# Antibody Fv variants against the sulfite reductase hemoprotein beta-component

The target was the sulfite reductase (NADPH) hemoprotein beta-component from Gammaproteobacteria, possibly a single domain of it.

Target sequence: MWQSHVAEVGLVGKAPDRYNLHLGGNKEGTRVPKMYKENISSAQILEELDLLVEQWSQDRKADEAFGDFVIRAGVVPEVLVSKRDFHA

Starting Fv, numbered sequentially along each chain: VH: EVQLVQSGAEVKKPGDSLKISCKGSGYTFSAYIIGWVRQKPGKGLEWMGIIDPGDSDTRYSPSSLGQVSISVDKSISTAYLQWSSLKASDTAMYYCARILTLYYNGRPSQIFKYWGQGTLVTVSS VL: QSVLTQPPSVSAAPGQKVTISCSGSNSNIGSNGVSWYQQLPETAPKLLIYENHIRRSGIPDRFSGSKSGTSATLGITGLQTGDEADYYCGTYDSSLGGYVFGTGTKVTVL

Co-folded model of the target and the binder:
């Protein structure tokens, strides 16, 4: 794995005001965030993070970092899922 | 800010066709599923179906399948609900909503976070 | 059409507590996260709680949600006249292949 300065949340620019949102990194940068959603605007990113922070603040273990929470809670999915089940 | 703005109220007769609209703004329209929810007078909320604006993939509730058509026009960020022949029983408030999919314990959960203001459709002779 | 059963109405005096049950099955509440929606008179529904118990930002903690088995519960403490509304549970149902809402509960403040 390539070592980089990554935070718990990563953004990859695609176009003006279009990003891929990555989650599940750690503050030390030893765990790379995984892509969570692609090609969304900065406003949509704030909306997504608002909901995830709501979940974290209400369900986190003591001293649990946001990046660790989203891994433990299974927020970052392992496979793409069908829209048939309302999956993203 | 995310907004869903629906077309105005409609007064129709049985047999009329109708197409009502839901225009999304403040987000990437093609990135989020739009759902339609019906509420008949004095009754509860009833899920009618969904559309993915990215590929126009649709899914209908059993009561809506074959009775109504859901579509989108991505060029104007608008979803539609359409009847070819209205019935008196179609009298209802119709809401569009943007569906956000969340994950918890590897399981997806759908929530209706943003709602349009509703379109009242009255079908009477 | 709904497969989630709620009481038609509940009522209490200001300051009291009400609870609203939502009964389902393994294919819906038993397997999927439950949301709660408030519909004030003549308005669109508003999301209060999602993932069984997570309050939306701006929703006071006197609103609470929980789930046990195939049933979910919304609790409202410190009841206020502004809480008079219809309340709906909702979740995905795998046997239906779609979303379902509960039958709805009218909360009346006496």
């Amino acid at each position: 794995m390539w070592q980089s300065h990554v935070a718990e949340v990563g953004l990859v620019g695609k176009a003006p005001d279009r990003y891929n949102l990555h989650l599940g990194g750690n503050k030390e940068g030893t765990r790379v965030p995984k892509m969570y959603k692609e090609n969304i605007s900065s406003a949509q990113i704030l909306e997504e993070l608002d909901l995830l922070v709501e979940q974290w603040s209400q369900d986190r273990k003591a001293d649990e970092a946001f990046g660790d929470f989203v891994i433990r809670a299974g927020v970052v999915p392992e496979v793409l899922v069908s829209k048939r089940d309302f999956h993203a | 800010e995310v907004q869903l703005v629906q077309s105005g109220a409609e007064v129709k007769k049985p047999g009329d066709s109708l197409k009502i609209s839901c225009k999304g703004s403040g987000y990437t329209f093609s990135a989020y599923i739009i759902g339609w929810v019906r509420q008949k007078p004095g009754k509860g909320l009833e899920w009618m179906g969904i559309i993915d604006p990215g590929d126009s993939d649709t899914r209908y509730s059993p009561s809506s399948l074959g009775q109504v058509s859901i579509s989108v026009d991505k060029s104007i960020s608008t979803a539609y609900l359409q009847w070819s022949s209205l019935k008196a029983s179609d009298t209802a408030m119709y809401y569009c909503a943007r569906i956000l999919t969340l994950y918890y314990n590897g399981r997806p959960s759908q929530i209706f976070k943003y709602w349009g203001q509703g379109t009242l459709v009255t079908v009477s002779s | 059409q709904s497969v989630l059963t709620q009481p038609p109405s509940v009522s209490a005096a200001p300051g009291q507590k009400v609870t609203i049950s939502c009964s389902g099955s393994n294919s819906n509440i038993g397997s999927n996260g439950v949301s709660w929606y408030q519909q004030l008179p003549e308005t669109a529904p508003k999301l209060l709680i999602y993932e069984n118990h997570i309050r939306r930002s701006g929703i006071p903690d006197r609103f609470s949600g929980s789930k046990s088995g195939t049933s979910a519960t919304l609790g409202i403490t410190g009841l206020q006249t502004g809480d008079e509304a219809d309340y709906y549970c909702g979740t995905y149902d795998s046997s239906l292949g779609g979303y379902v809402f509960g039958t709805g509960t009218k909360v009346t403040v006496l």

All structures and effects described here were predicted by computation and scored at the interface, not measured.

## 1. Heavy-chain Y103T

Heavy-chain Y103T was a large predicted loss against the starting design, the first incumbent. In CDR-H3, Y103 had packed against target V75 and V81, and the variant could not be placed on the target with confidence. In this starting pose, threonine was probably too short to cover the two valines.

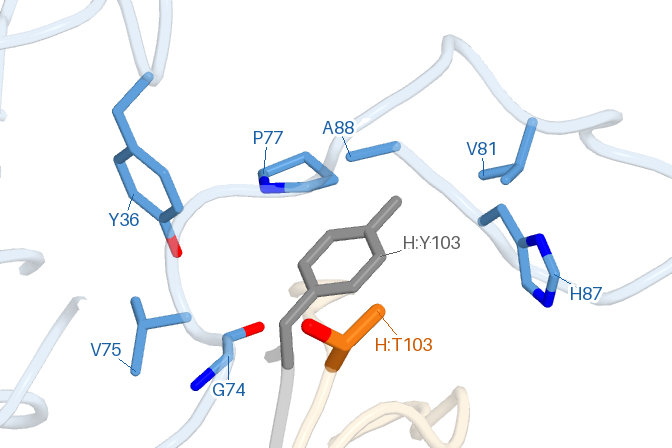
Heavy-chain Y103T laid onto the earlier pose near target V75 and V81, with the old side chain gray, the new one orange and target residues blue. Only one of the repeated predictions is pictured each time, with dashes for its possible hydrogen bonds; the text goes by what most predictions agree on, which may be fewer bonds.

## 2. Light-chain Y50Q and I54N

Light-chain Y50Q with I54N was far inferior by the score, and the incumbent stayed. Framework Y50 had packed on target L51 and Q55 and hydrogen-bonded to target E54 and the L51 backbone. I54, in CDR-L2, had rested against target E54, Q55 and Q58. No reliable pose emerged. Two polar amides may have offered this helix too little nonpolar surface, though their effects could not be separated.

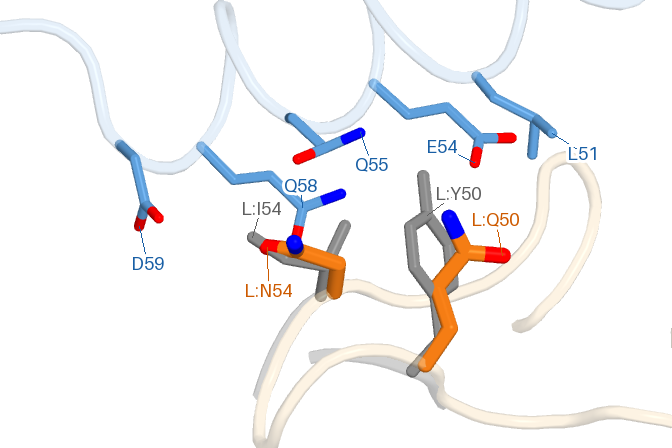
Light-chain Y50Q and I54N laid onto the earlier pose beside target L51, E54, Q55 and Q58.

## 3. Light-chain R55D

Light-chain R55D was a poorer predicted binder and was dropped. This CDR-L2 arginine had hydrogen-bonded to target Q58 through its backbone, which aspartate could also do in principle, yet the variant's pose was uncertain. A negative charge may have been unwelcome near the helix carrying target E54 and D59.

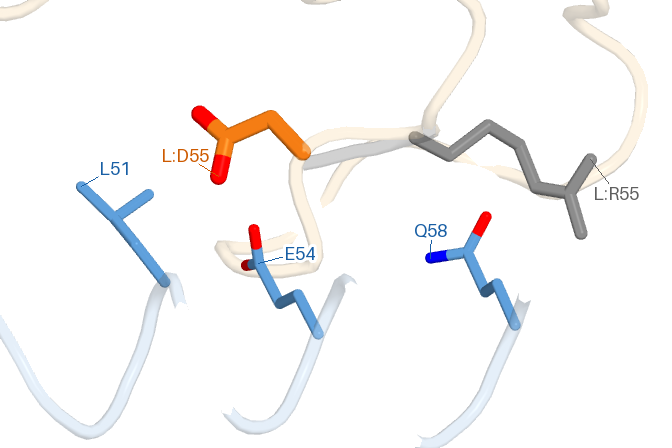
Light-chain R55D laid onto the earlier pose near target L51, E54 and Q58.

## 4. Heavy-chain L100V and light-chain I54T

Heavy-chain L100V with light-chain I54T was superior by the score and became the incumbent. V100, in CDR-H3, still packed on target L51, while T54 kept target E54 and Q55 but no longer reached Q58.

The pose also shifted. Heavy-chain Y104 gained a hydrogen bond to target Q55, and light-chain Y50 packed against target E54. Heavy-chain D52 lost its salt bridge and packing with target K83, and heavy-chain Y103 left target V75. The smaller side chains may have let the Fv settle differently on the helix, but neither could be credited alone.

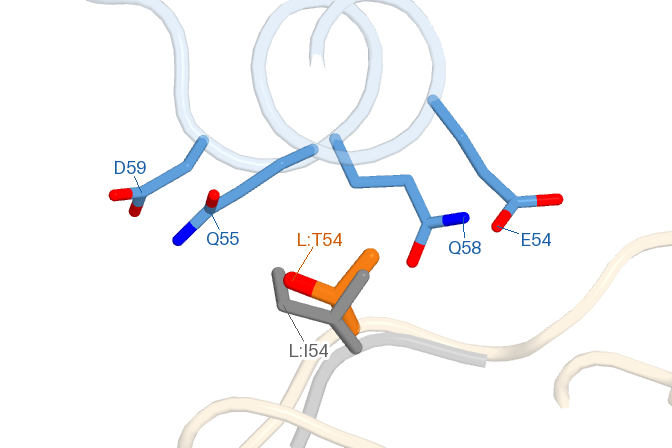
Light-chain I54T beside target E54, Q55, Q58 and D59.

## 5. Heavy-chain Y32F

Heavy-chain Y32F brought a predicted gain and was carried forward. In CDR-H1, the tyrosine had packed on target Q44 and E47; phenylalanine kept both and added A43. Heavy-chain L102 also picked up target E48. The hydroxyl had made no hydrogen bond to the target, so removing it plausibly let the ring sit closer at little cost.

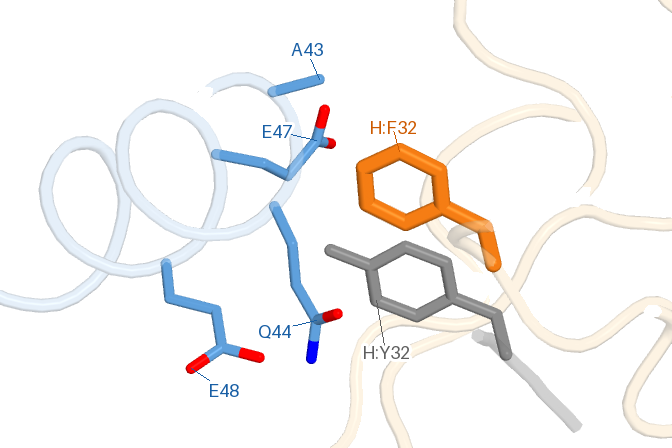
Heavy-chain Y32F beside target A43, Q44, E47 and E48.

## 6. Heavy-chain N105S

With heavy-chain N105S, the Fv was expected to be a weaker binder, so asparagine stayed. Both residues made the same backbone-to-backbone hydrogen bond from CDR-H3 to target G74. The contacts did not explain the difference.

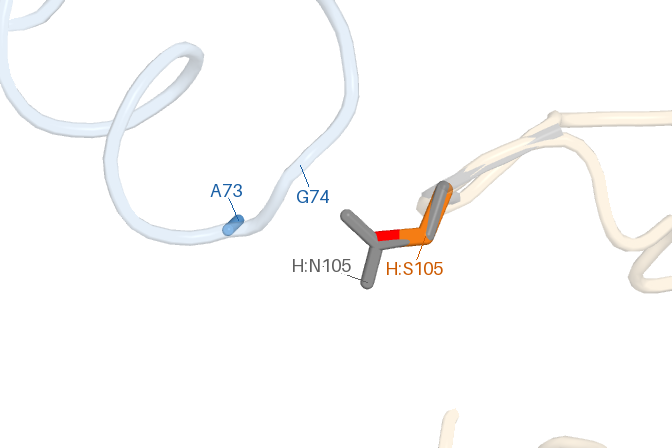
Heavy-chain N105S near target A73 and G74.

## 7. Heavy-chain Y103T and N105G

Heavy-chain Y103T with N105G was a better predicted binder and replaced the incumbent. By now Y103 lay against a target strand, hydrogen-bonding through its backbone to Y36 and packing on K37, and threonine preserved both contacts. G105 kept the backbone bond to target G74, while heavy-chain Y104 traded packing on target Q55 for G74.

Y103T had been costly in variant 1, where the ring covered two valines. The new surroundings probably asked less of the ring, and glycine may have eased the loop's turn, although neither mutation was tested alone in this pose.

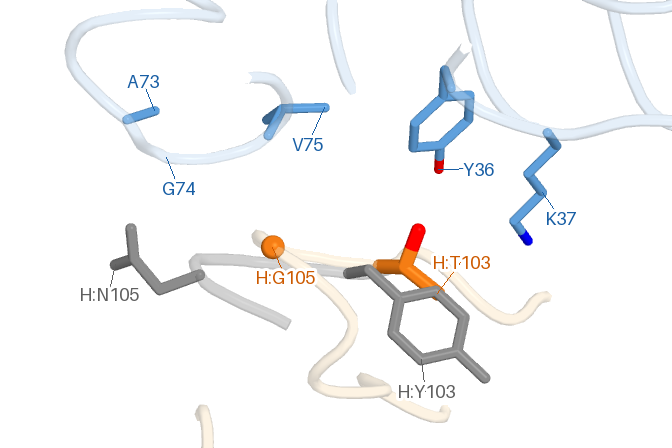
Heavy-chain Y103T and N105G with target Y36, K37, A73, G74 and V75.

## 8. Heavy-chain Y114L and light-chain E51L

Heavy-chain Y114L with light-chain E51L produced a large predicted loss and was discarded. Y114, in CDR-H3, had only grazed target E47, and leucine made no lasting contact. In CDR-L2, leucine packed on target Q55 as glutamate had.

The larger changes were at the CDR-H3 tip. Heavy-chain G105 and G106 gained backbone bonds to target A73 and G74, and T103 reached target V75. However, heavy-chain Y104 lost its hydrogen bond to target Q55 and its packing on G74 and V75, which may have outweighed those additions.

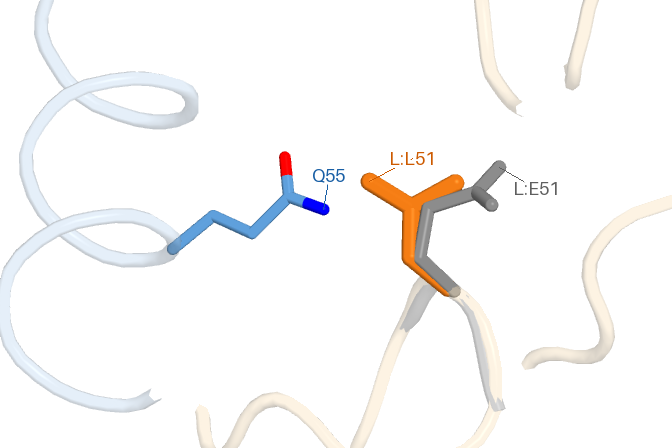
Light-chain E51L beside target Q55, with the old binder laid onto the new pose.

## 9. Heavy-chain L102P, light-chain R55T and S57R

The combination of heavy-chain L102P with light-chain R55T and S57R was inferior by the score and was not kept. In CDR-H3, L102 had covered target E48, L51 and L52, whereas proline reached only L51. Both CDR-L2 positions kept their backbone bonds, and R57 added a salt bridge to target D50. Heavy-chain A31 gained a backbone bond to target Q44, but light-chain R56 came off target L51. Reduced nonpolar packing was a plausible cause, though no mutation was isolated.

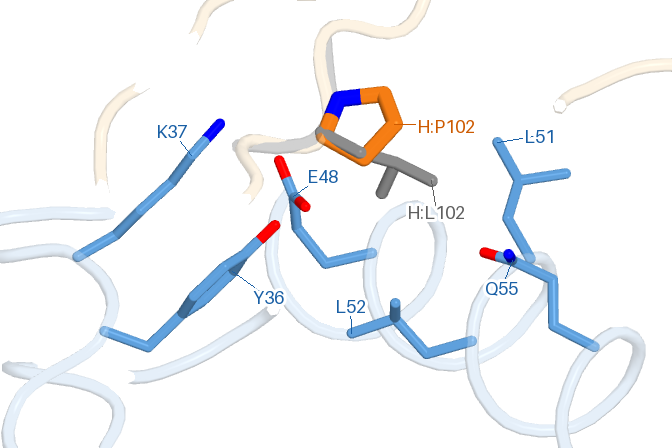
Heavy-chain L102P beside target E48, L51 and L52.

## 10. Heavy-chain F32I and light-chain R55E

Heavy-chain F32I with light-chain R55E was a poorer predicted binder, leaving the incumbent in place. Isoleucine held none of the ring's contacts with target A43, Q44 and E47, though heavy-chain V100 now touched E47. Light-chain E55 kept the backbone bond to target Q58. Either mutation could have been responsible, and the acidic substitution echoed variant 3.

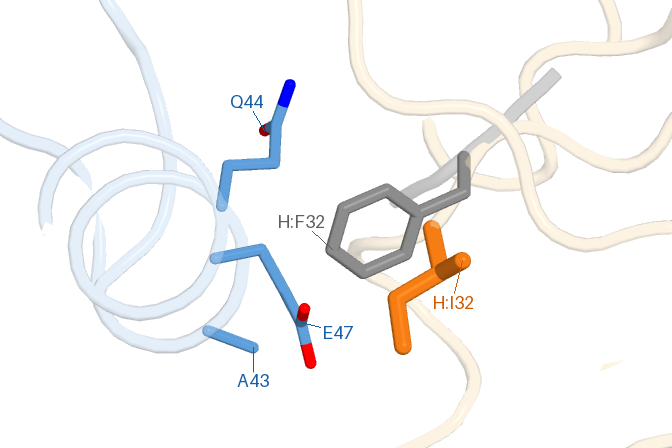
Heavy-chain F32I near target A43, Q44 and E47.

## 11. Heavy-chain R98K and T101E, light-chain R56I

Heavy-chain R98K and T101E with light-chain R56I gave a predicted gain, and all three were carried forward. In CDR-H3, K98 preserved the salt bridge to target E47, and E101 preserved the backbone bond to target K37. In CDR-L2, I56 gave up arginine's salt bridges to target D50 and E54 and only brushed L51. Heavy-chain K113 also lost a salt bridge to target D50, and light-chain Y50 lost contact with target E54.

The contacts did not account for the gain. E101 might have complemented the positive charge of target K37, but no salt bridge was seen.

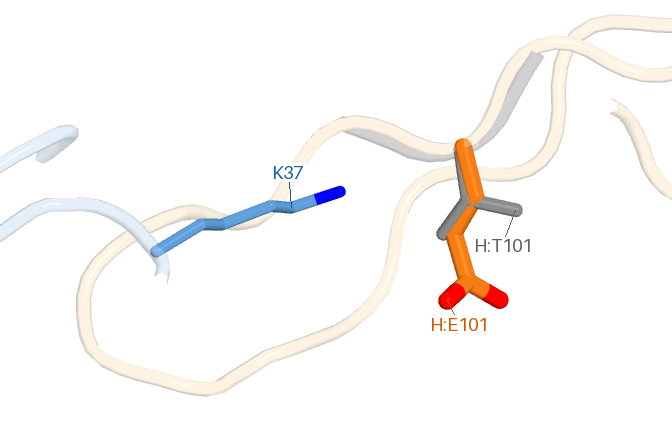
Heavy-chain T101E beside target K37.

## 12. Heavy-chain V100L and T103G

Heavy-chain V100L with T103G was expected to be a much weaker binder and was set aside. L100 touched target E47 as well as L51, while G103 kept the backbone bond to target Y36 but lost the packing on K37. Heavy-chain Y104 lost its packing on target G74, and heavy-chain K113 lost its salt bridge to target E47. New contacts from heavy-chain A31 to target Q44 and light-chain Y50 to target Q55 did not compensate. Leucine may have crowded the E47 site, or glycine may have loosened the loop.

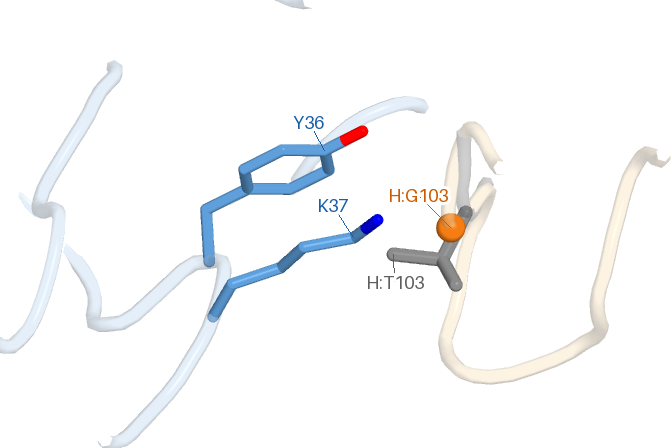
Heavy-chain T103G beside target Y36 and K37.

## 13. Heavy-chain F32Y and light-chain R55Y

Heavy-chain F32Y with light-chain R55Y fell far below the incumbent by the score and was rejected. F32 had packed on target A43, Q44 and E47, and R55 had made a backbone bond to target Q58; the variant had no dependable pose. Restoring the hydroxyl reversed the mutation of variant 5, but tyrosine had been compatible with a pose before, so R55Y may have contributed too.

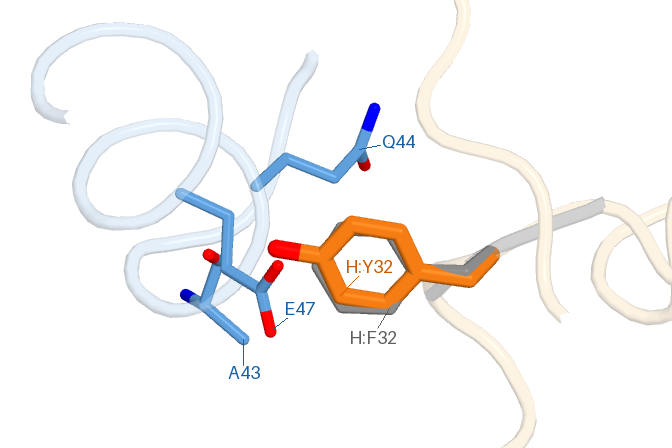
Heavy-chain F32Y laid onto the earlier pose near target A43, Q44 and E47.

## 14. Heavy-chain F32G and light-chain E51Q

Heavy-chain F32G with light-chain E51Q was about level by the score, and the incumbent stood. Glycine lost the packing on target A43, Q44 and E47, while light-chain Q51 still packed on target Q55. Heavy-chain A31 and V100 picked up target Q44 and E47, respectively, and light-chain Y50 regained its hydrogen bond to target E54. Heavy-chain K113 lost its salt bridge to target E47. The ring thus appeared dispensable here, perhaps because neighbors filled in or E51Q offset its removal.

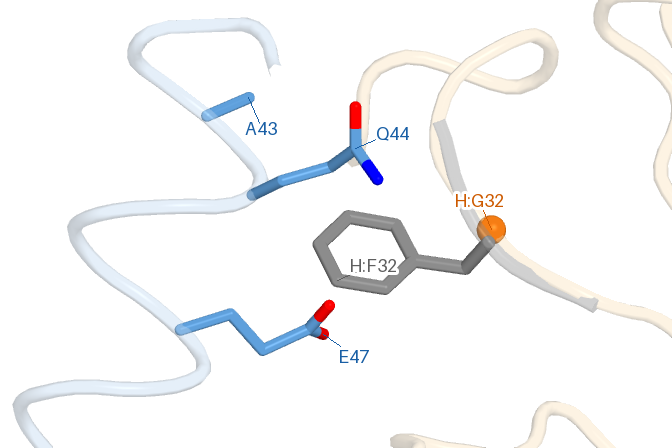
Heavy-chain F32G near target A43, Q44 and E47.

## 15. Light-chain Y50N

Light-chain Y50N was a much poorer predicted binder and was not adopted. Y50 had packed on target L51 and hydrogen-bonded to its backbone, and with asparagine the pose became uncertain. A short amide probably could neither cover the leucine nor reach the backbone. This single mutation also suggested that Y50Q had contributed to the loss in variant 2.

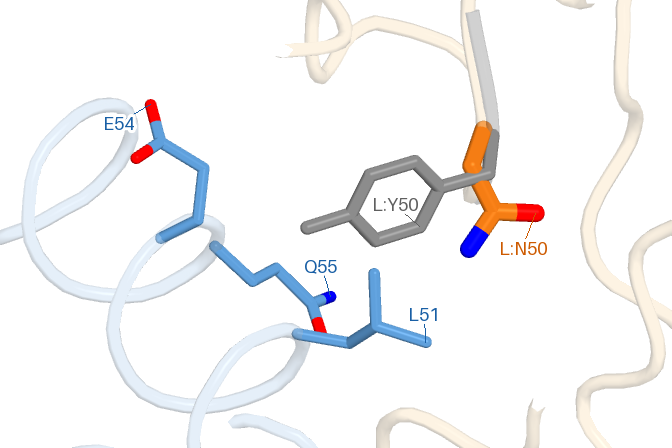
Light-chain Y50N laid onto the earlier pose near target L51, E54 and Q55.

## 16. Heavy-chain F32L, K98N and K113R

Heavy-chain F32L, K98N and K113R together caused a large predicted loss, and the incumbent remained. All three positions had met target E47, F32 by packing and the two CDR-H3 lysines by salt bridges. The variant could not be posed reliably. Removing the charge of K98 was a reasonable suspect, since K113R conserved charge and variant 14 had tolerated losing the ring, but it was not tested alone.

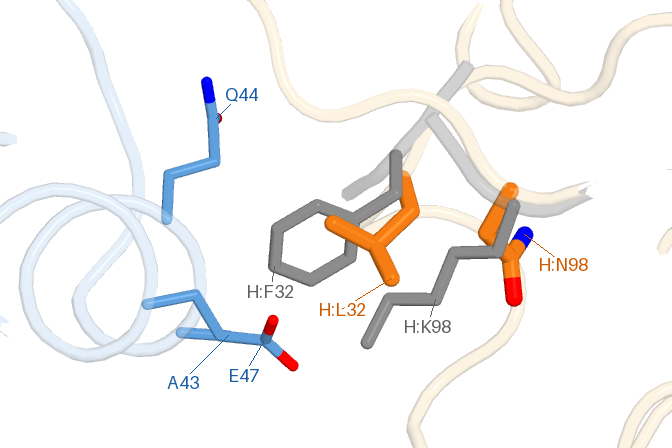
Heavy-chain F32L and K98N laid onto the earlier pose near target A43, Q44 and E47.

## The best design

Variant 11 was the best overall, far superior to the start by the score and with a confidently predicted interface. It carried heavy-chain Y32F, R98K, L100V, T101E, Y103T and N105G, plus light-chain I54T and R56I.

Final sequence: VH: EVQLVQSGAEVKKPGDSLKISCKGSGYTFSAFIIGWVRQKPGKGLEWMGIIDPGDSDTRYSPSSLGQVSISVDKSISTAYLQWSSLKASDTAMYYCAKIVELTYGGRPSQIFKYWGQGTLVTVSS VL: QSVLTQPPSVSAAPGQKVTISCSGSNSNIGSNGVSWYQQLPETAPKLLIYENHTRISGIPDRFSGSKSGTSATLGITGLQTGDEADYYCGTYDSSLGGYVFGTGTKVTVL

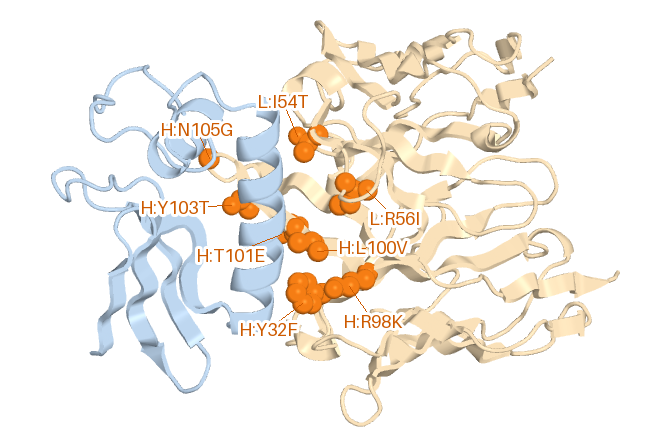
The whole final complex, with the target pale blue, the binder pale orange and side chains that differ from the start as orange spheres.

## What the predictions favored

The predictions favored nonpolar cover for target L51 and L52, from light-chain Y50 and heavy-chain V100 and L102, with positive charge at heavy-chain 98 and 113 facing target E47. Phenylalanine was preferred to tyrosine at heavy-chain 32, although one glycine variant held level. Further along the target helix, light-chain E51, H53 and T54 met target E54, Q55 and D59, and light-chain R55 bonded to target Q58.

At the CDR-H3 tip, they favored backbone hydrogen bonds from heavy-chain 101, 103 and 105 to target K37, Y36 and G74, with threonine at 103 and glycine at 105. Heavy-chain Y104 linked target Q55 to G74 and V75.

The clearest mutations to avoid were asparagine at light-chain 50, aspartate at light-chain 55 and serine at heavy-chain 105. Proline at heavy-chain 102, glycine at 103 and a neutral residue at 98 were disfavored only in combinations. Salt bridges to target D50 and E54 appeared expendable, and the preference at heavy-chain 103 depended on its surroundings.